The starting design was a helical minibinder of 71 residues, modelled against a bacterial enoyl-CoA hydratase. All structures and binding effects described here were computed, and none was measured.

Target sequence: MEVFSSLSEFEGSAGRELGPTDWKLITQDRVDCFADATDDHQWIHVDPERAATGPFGGTIAHGLLTLSLLPGFMHELYEVQGVKMAINYGLNKVRFINPVPVGGRLRARSRIEQATRLDSGVQATFVTTIEIEDAQKPAAVIESIVRYVG

Starting design: SRPPIYRLFDAMPDEYSQPLMNDLQQVESAEEILAVLERHMEQMMAEGVASPEIQSLFEQLMERAREFIRQ

Structure prediction before any mutation:
Amino acid sequence: MEVFSSLSEFEGSAGRELGPTDWKLITQDRVDCFADATDDHQWIHVDPERAATGPFGGTIAHGLLTLSLLPGFMHELYEVQGVKMAINYGLNKVRFINPVPVGGRLRARSRIEQATRLDSGVQATFVTTIEIEDAQKPAAVIESIVRYVG
Amino acid sequence: SRPPIYRLFDAMPDEYSQPLMNDLQQVESAEEILAVLERHMEQMMAEGVASPEIQSLFEQLMERAREFIRQ
């Protein structure tokens, strides 16, 4: 974990590389929970018996589940001290590259692309890569925006 | 080792792997799996971008689909 002791220190952090996190196991239980939360019960995610003879040889996680892990991964990657709050402001780009098998492991690494002073605080843009254990290509690449109020 | 489908995605350029991944998420049967695999391999062969490794992985996957059709 990288710790920025102040918003001023964080403002100077463009180009900083963060991570990787520890590996996170993607369980069928997690995928089933995400399916229930999002009303997406397509059999390739939630039906292991059918998926075993399907195109991926087993169930896969939803692409959006991988994206949904971003805040948890970012919490593991860095902290900015001395701020009143952090706002997940938005996403500029998301690319889903490889399928994520259930039973696979994910981790994140990120780069601070920009950190810009605004009237109300600092806005940062991150490019985060979600890696799959033993794969040569990532699960996703995400450009995200956080605003710090402080 | 990782299953052939994941090794195939690692070996393919993203321009080709992403359409294949999208089509495979839409299949409902082994017949459809085979049809998708055949179409994508034929396209890559015609464009001259299917390495021997890629061809071998497609052929393994197609044979597995044929086995399921015969069941």

The binder's first two helices lay across a patch of the target made mostly of loops. Binder I5, Y6, F9, M21 and L24 packed around target P55, F56, P99 and P101. On one side, binder R2, D10 and D14 met the target loop from D134 to K137. On the other, binder Q25 and E28 reached target Q42, W43, I44 and R50. Each step was compared with the parent sequence, the best design up to that point.

Step 1 changed I to G at position 5, F to L at 9, M to E at 12 and Q to Y at 25, and predicted binding was greatly reduced. The variant could not be placed reliably on the target. Binder I5, F9 and Q25 had all rested against target F56, so disturbing them together may have undermined that patch.

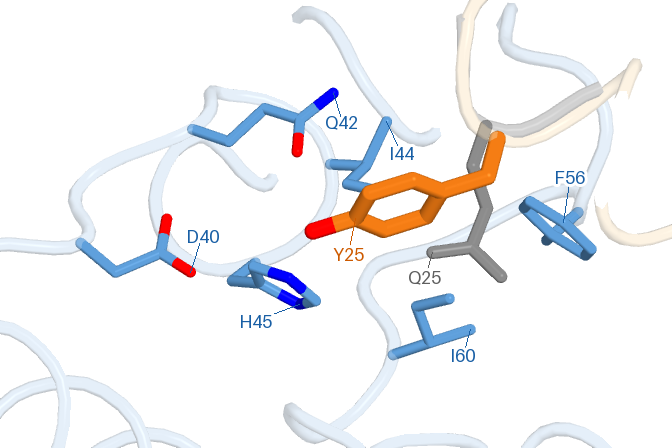
Q to Y at position 25, overlaid on the parent's pose near target Q42, I44, F56 and I60, with the old side chain gray, the new one orange and target residues blue. The close-ups each come from a single predicted structure, whose polar contacts are dashed; some don't hold up in repeat predictions, and the text doesn't count them.

In step 2, M to F at position 21 improved predicted binding. The methionine had packed against target N98 and P99, and the phenylalanine kept both while also reaching target F56. A rigid aromatic ring probably fills the space between these loops better, enough to outweigh hydrogen bonds lost by binder D10. This variant became the parent sequence.

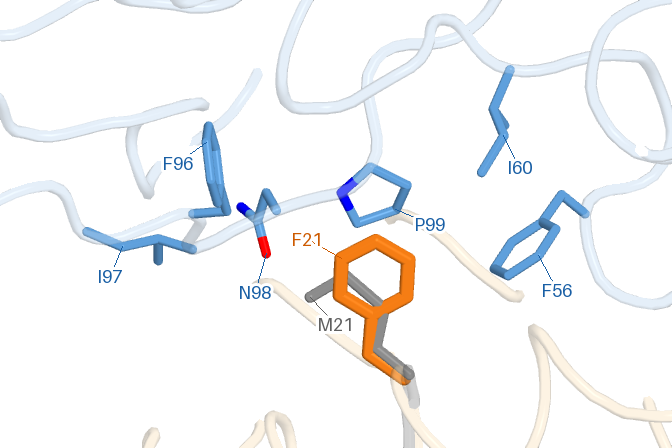
M to F at position 21, among target F56, I97, N98 and P99.

With R to H at position 2 in step 3, predicted affinity fell. The arginine had hydrogen-bonded to the backbone of target D134 and packed against D134 and A135. Histidine bonded to the backbone of target E133 instead and lost A135. A shorter, largely uncharged side chain may suit this acidic loop less well, and the mutation was dropped.

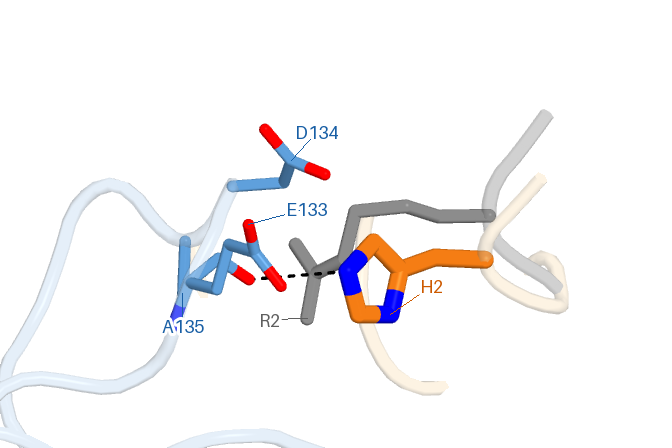
R to H at position 2, beside target E133, D134 and A135.

Step 4, E to A at position 42, left predicted binding essentially unchanged. Neither side chain at this site in the third helix made lasting contact with the target. The parent sequence was retained.

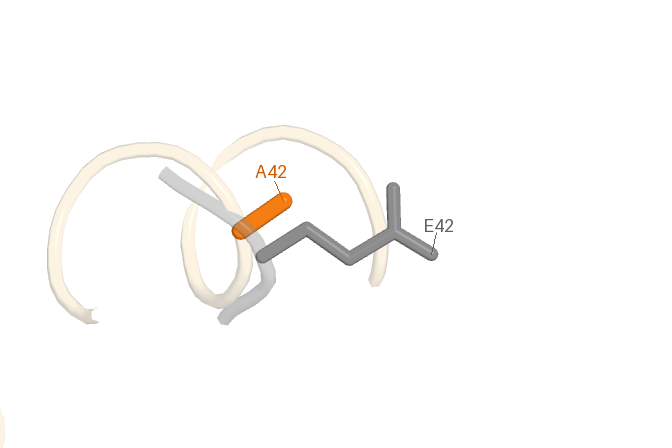
E to A at position 42, with no target residue near enough to draw.

Step 5 combined I to L at position 5, Y to Q at 6, M to L at 12 and D to T at 14, and came out far behind in the prediction. Binder Y6 had covered target F56, P99 and P101, whereas glutamine bonded to the backbone of target D134. Threonine gave up the salt bridge to target K137, while both leucines preserved the earlier contacts. The lost ring and lost charge were plausible causes, and the set was discarded.

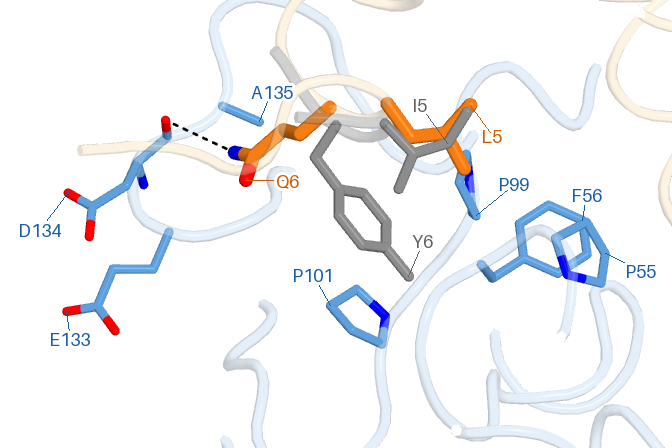
Y to Q at position 6 and I to L at 5, near target F56, P99, P101 and D134.

In step 6, P to T at position 13 made no clear difference to predicted affinity. Both residues only grazed target K137, which suggested that this loop position contributed little directly. The parent kept its proline.

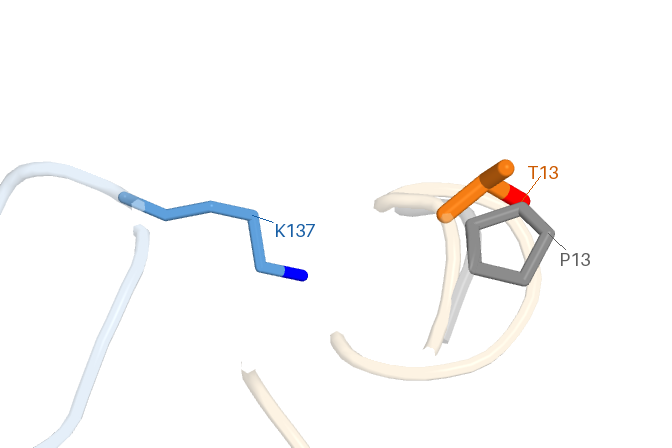
P to T at position 13, next to target K137.

Step 7 changed Y to W at position 6, and predicted affinity decreased sharply. Tryptophan retained the packing on target F56, P99 and P101 and added target I60. However, binder F21 lost contact with target N98, binder Q25 with target F56, and binder D14 its packing on target K137. The larger ring appeared to displace its neighbours, and tyrosine stayed.

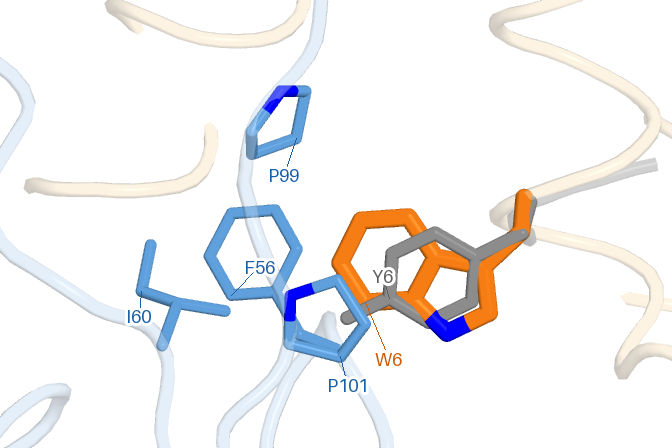
Y to W at position 6, among target F56, I60, P99 and P101.

Step 8 introduced D to W at position 10, D to N at 14, F to W at 21 and F to Y at 68, a combination predicted to bind much worse. Binder W10 spread over target N98, P99, P101 and I132 but lost the backbone bond to target Q136, and binder N14 replaced the salt bridge to target K137 with a hydrogen bond. Binder W21 and Y68 both added contacts, while binder R2 lost its hold on target D134 and A135. The extra bulk may have shifted the fit, and none of it was kept.

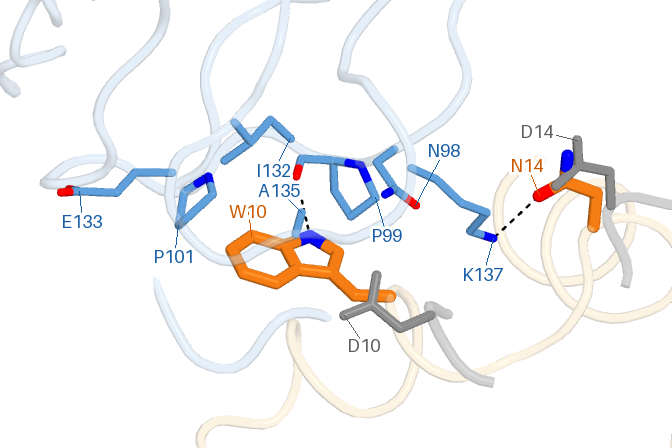
D to W at position 10 and D to N at 14, near target N98, P99, A135 and K137.

In step 9, I to L at position 5, P to Q at 13, Q to L at 18 and F to L at 21 together reduced predicted binding. Binder L18 packed on target I97 but could not hydrogen-bond to its backbone as glutamine had. Binder L21 touched the same residues as the phenylalanine, yet binder F9 and L24 both slipped off target F56. Looser packing there may explain the result, which left the parent in place.

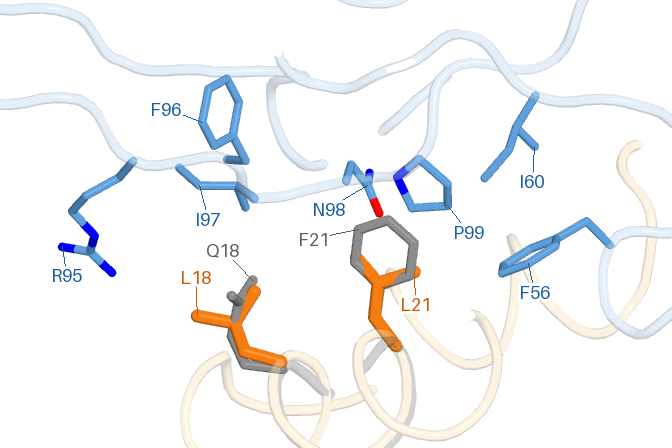
F to L at position 21 and Q to L at 18, near target F56, I97, N98 and P99.

Step 10 changed F to W at position 9, P to Y at 13, L to W at 24 and I to K at 33, and predicted affinity fell steeply. Binder W9 left target F56 for I97 and N98, and binder W24 extended to target I44. Binder K33 moved from target G54 and P55 to Q42 and W43. These shifts suggested a binder pushed out of its original seating, and the variant was set aside.

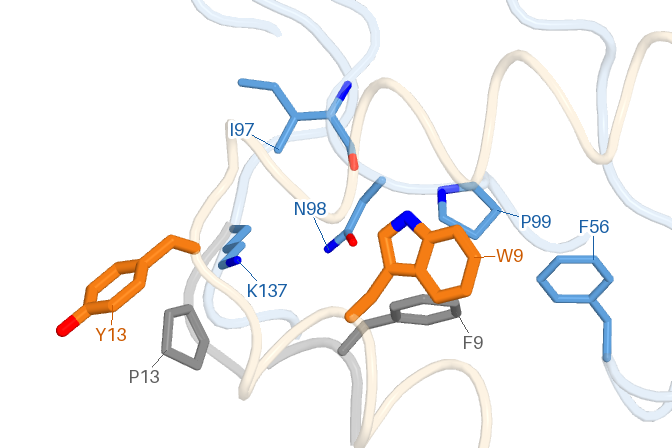
F to W at position 9 and P to Y at 13, near target F56, N98, P99 and K137.

Step 11 brought F to W at position 9, D to N at 10, Q to K at 25 and F to M at 68, and was predicted to bind far worse. Binder W9 and K25 both lost target F56. Binder N10 bonded to target N98 in place of the Q136 backbone, while binder M68 still packed on target T53. The hydrophobic centre and polar edge had probably both suffered, and the parent stood.

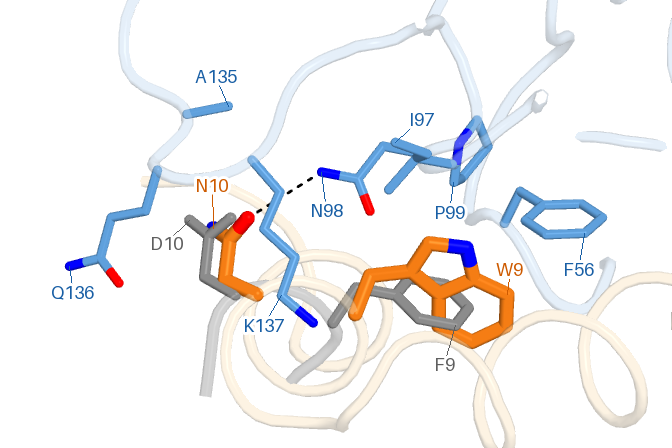
F to W at position 9 and D to N at 10, near target F56, N98, Q136 and K137.

After F to L at position 9, D to E at 10, Q to E at 18 and E to A at 42 in step 12, predicted binding was greatly reduced. Binder E18 formed a salt bridge with target R95, but binder L9 lost target F56 and P99. Binder E10 left target A135 and Q136 for N98, and the start of the first helix made new backbone bonds to target P55. That helix seemed to have shifted, and the set was not adopted.

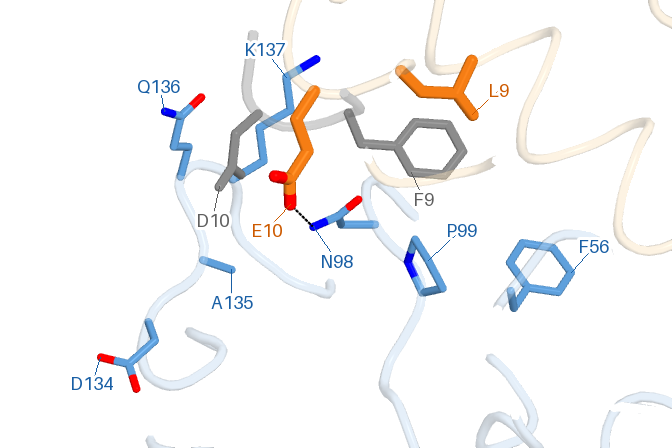
D to E at position 10 and F to L at 9, near target N98, P99, Q136 and K137.

Step 13 changed L to W at position 24, Q to F at 25, V to I at 27 and E to W at 28, and came out far behind in the prediction. No dependable binding mode emerged. The mutations crowded large rings into a stretch that had fitted against target I44, P55 and F56, and removed the charge that had paired with target R50. Either could have contributed, and the parent was kept.

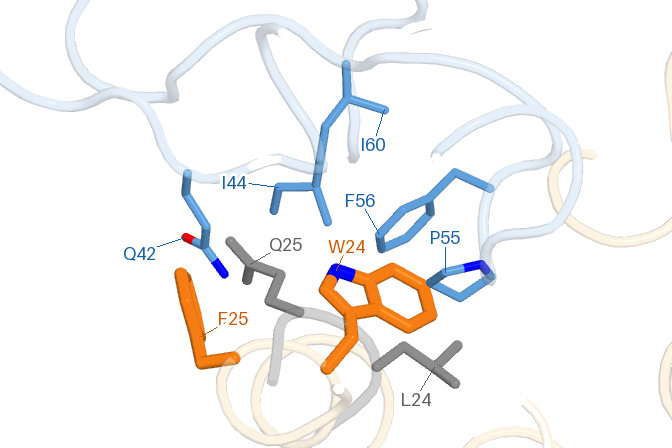
L to W at position 24 and Q to F at 25, overlaid on the parent's pose near target Q42, I44, P55 and F56.

In step 14, with F to L at position 9, Q to E at 18, I to T at 33 and S to T at 51, predicted affinity rose. Binder E18 traded a backbone hydrogen bond to target I97 for packing on it and a salt bridge to target R95. Binder L9 gave up target F56 but held P99, binder T33 stayed on target P55, and position 51 remained outside the interface. The salt bridge was a possible source of the gain, although no mutation was isolated. Because L9 and E18 had also appeared in step 12, and A42 alone had been neutral, suspicion for that earlier loss fell on E10. All four mutations entered the parent sequence.

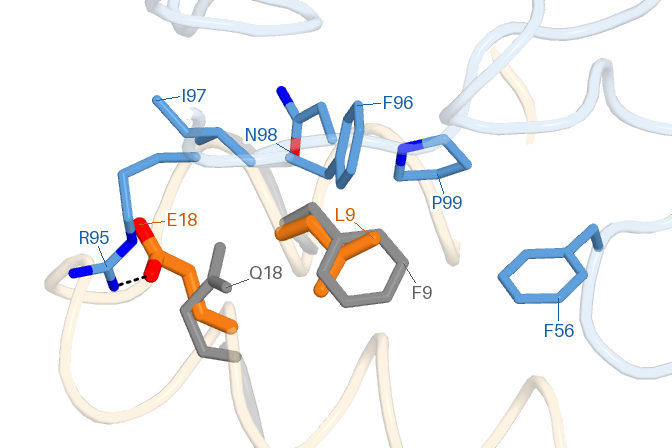
F to L at position 9 and Q to E at 18, near target F56, R95, I97 and P99.

Step 15 changed A to L at position 11, N to S at 22, S to N at 29 and F to I at 68, and came out ahead in the prediction. Only position 68 steadily touched the target, packing on T53 before and after. Elsewhere, binder P3 reached target G57 and binder Y6 hydrogen-bonded to the backbone of target F56, while binder R2 lost its packing. The contacts at the mutated sites did not explain the gain. This variant became the parent.

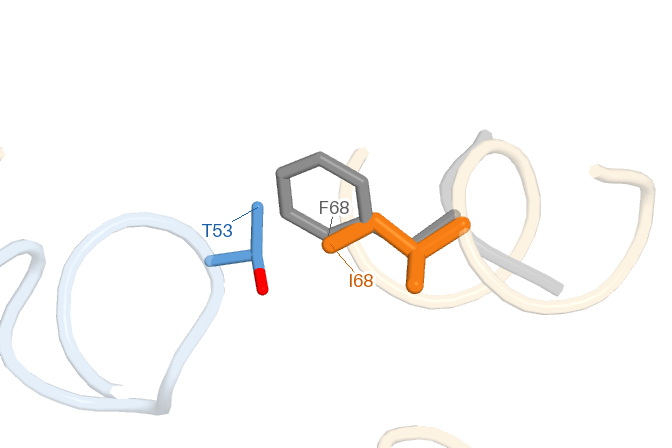
F to I at position 68, beside target T53.

Step 16, E to R at position 18, left predicted binding about the same. Arginine packed against target R95, losing the salt bridge and the contact with target I97, while binder D10 gained hydrogen bonds to target N98 and K137. Tolerance of a charge reversal argued against the salt bridge being the main gain in step 14. Glutamate was retained.

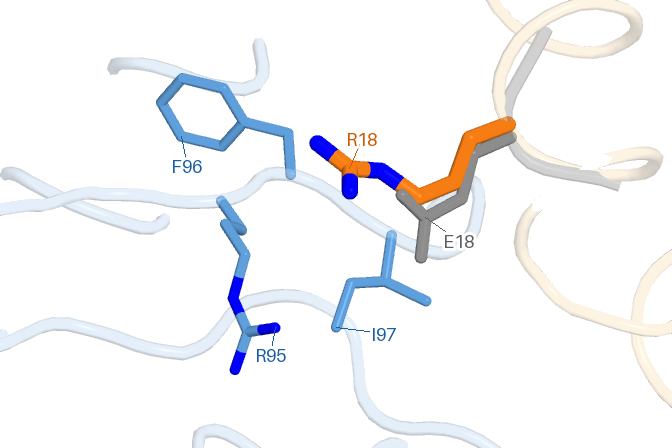
E to R at position 18, near target R95, F96 and I97.

In step 17, D to E at position 14 left predicted affinity effectively unchanged. The longer acid switched its salt bridge from target K137 to R95, and binder S17 lost its hydrogen bond to target K137. One ion pair apparently substituted for the other, and the parent kept aspartate.

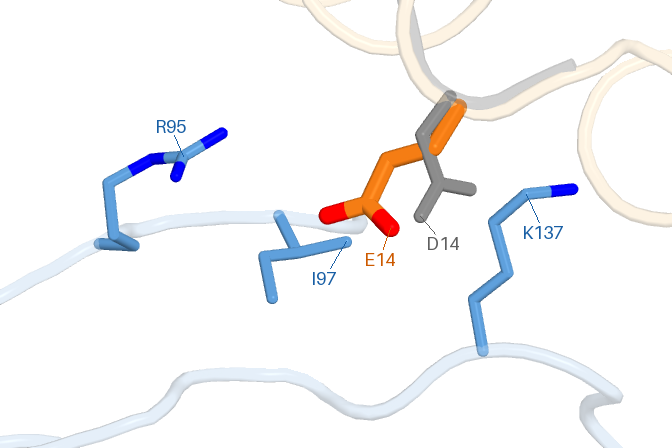
D to E at position 14, near target R95, I97 and K137.

Step 18 changed P to Y at position 3, L to D at 9, Q to M at 25 and T to F at 33, and predicted affinity decreased greatly. The variant had no convincing placement on the target. Aspartate put a charge where leucine had packed on target P99, a likely penalty, although the other mutations also altered contact sites. The set was discarded.

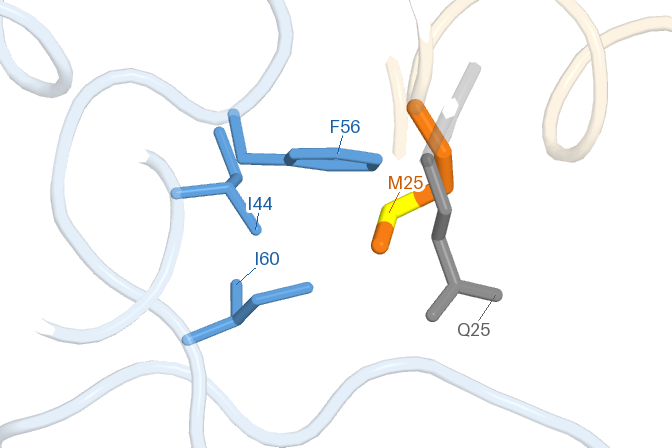
Q to M at position 25, near target I44, F56 and I60.

The best design overall was that of step 15, which also carried the mutations from steps 2 and 14. It was predicted to bind far better than the starting design, and its interface was modelled with confidence.

Final design: SRPPIYRLLDLMPDEYSEPLFSDLQQVENAEETLAVLERHMEQMMAEGVATPEIQSLFEQLMERAREIIRQ

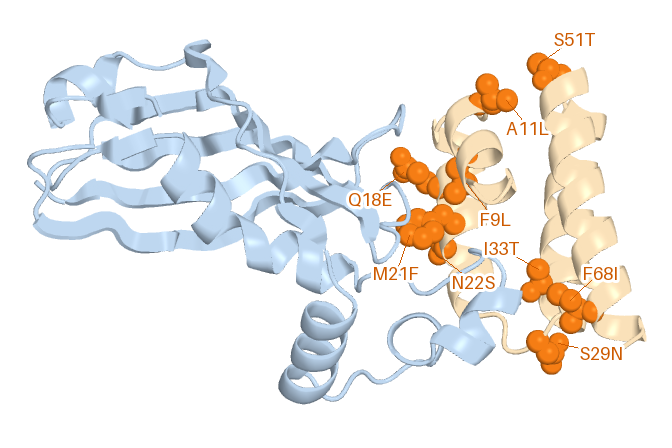
The whole final complex, with the target pale blue, the binder pale orange and side chains that differ from the start shown as orange spheres.

Overall, the predictions favored closely fitted hydrophobic side chains around target P55, F56, P99 and P101. The clearest evidence was for phenylalanine over methionine at binder position 21 and tyrosine over tryptophan at 6. Binder I5, L24 and V27, with leucine or phenylalanine at 9, completed this patch, and binder T33 and I68 rested against target P55 and T53.

At the edges, the predictions favored keeping binder D10 against target A135 and Q136, Q25 against target Q42, I44 and F56, and E28 beside target R50, although these were only ever replaced alongside other mutations. Position 14 accepted either acid, paired with target K137 or R95, and position 18 tolerated either charge. Arginine was preferred to histidine at position 2, though it made no steady contact in the final design.

The main thing to avoid was excess bulk. Every variant that introduced tryptophan was predicted to bind far worse, even when it added contacts. Placing a charge at position 9 or stripping the ring from position 6 also looked unfavorable, on the weaker evidence of combined mutations.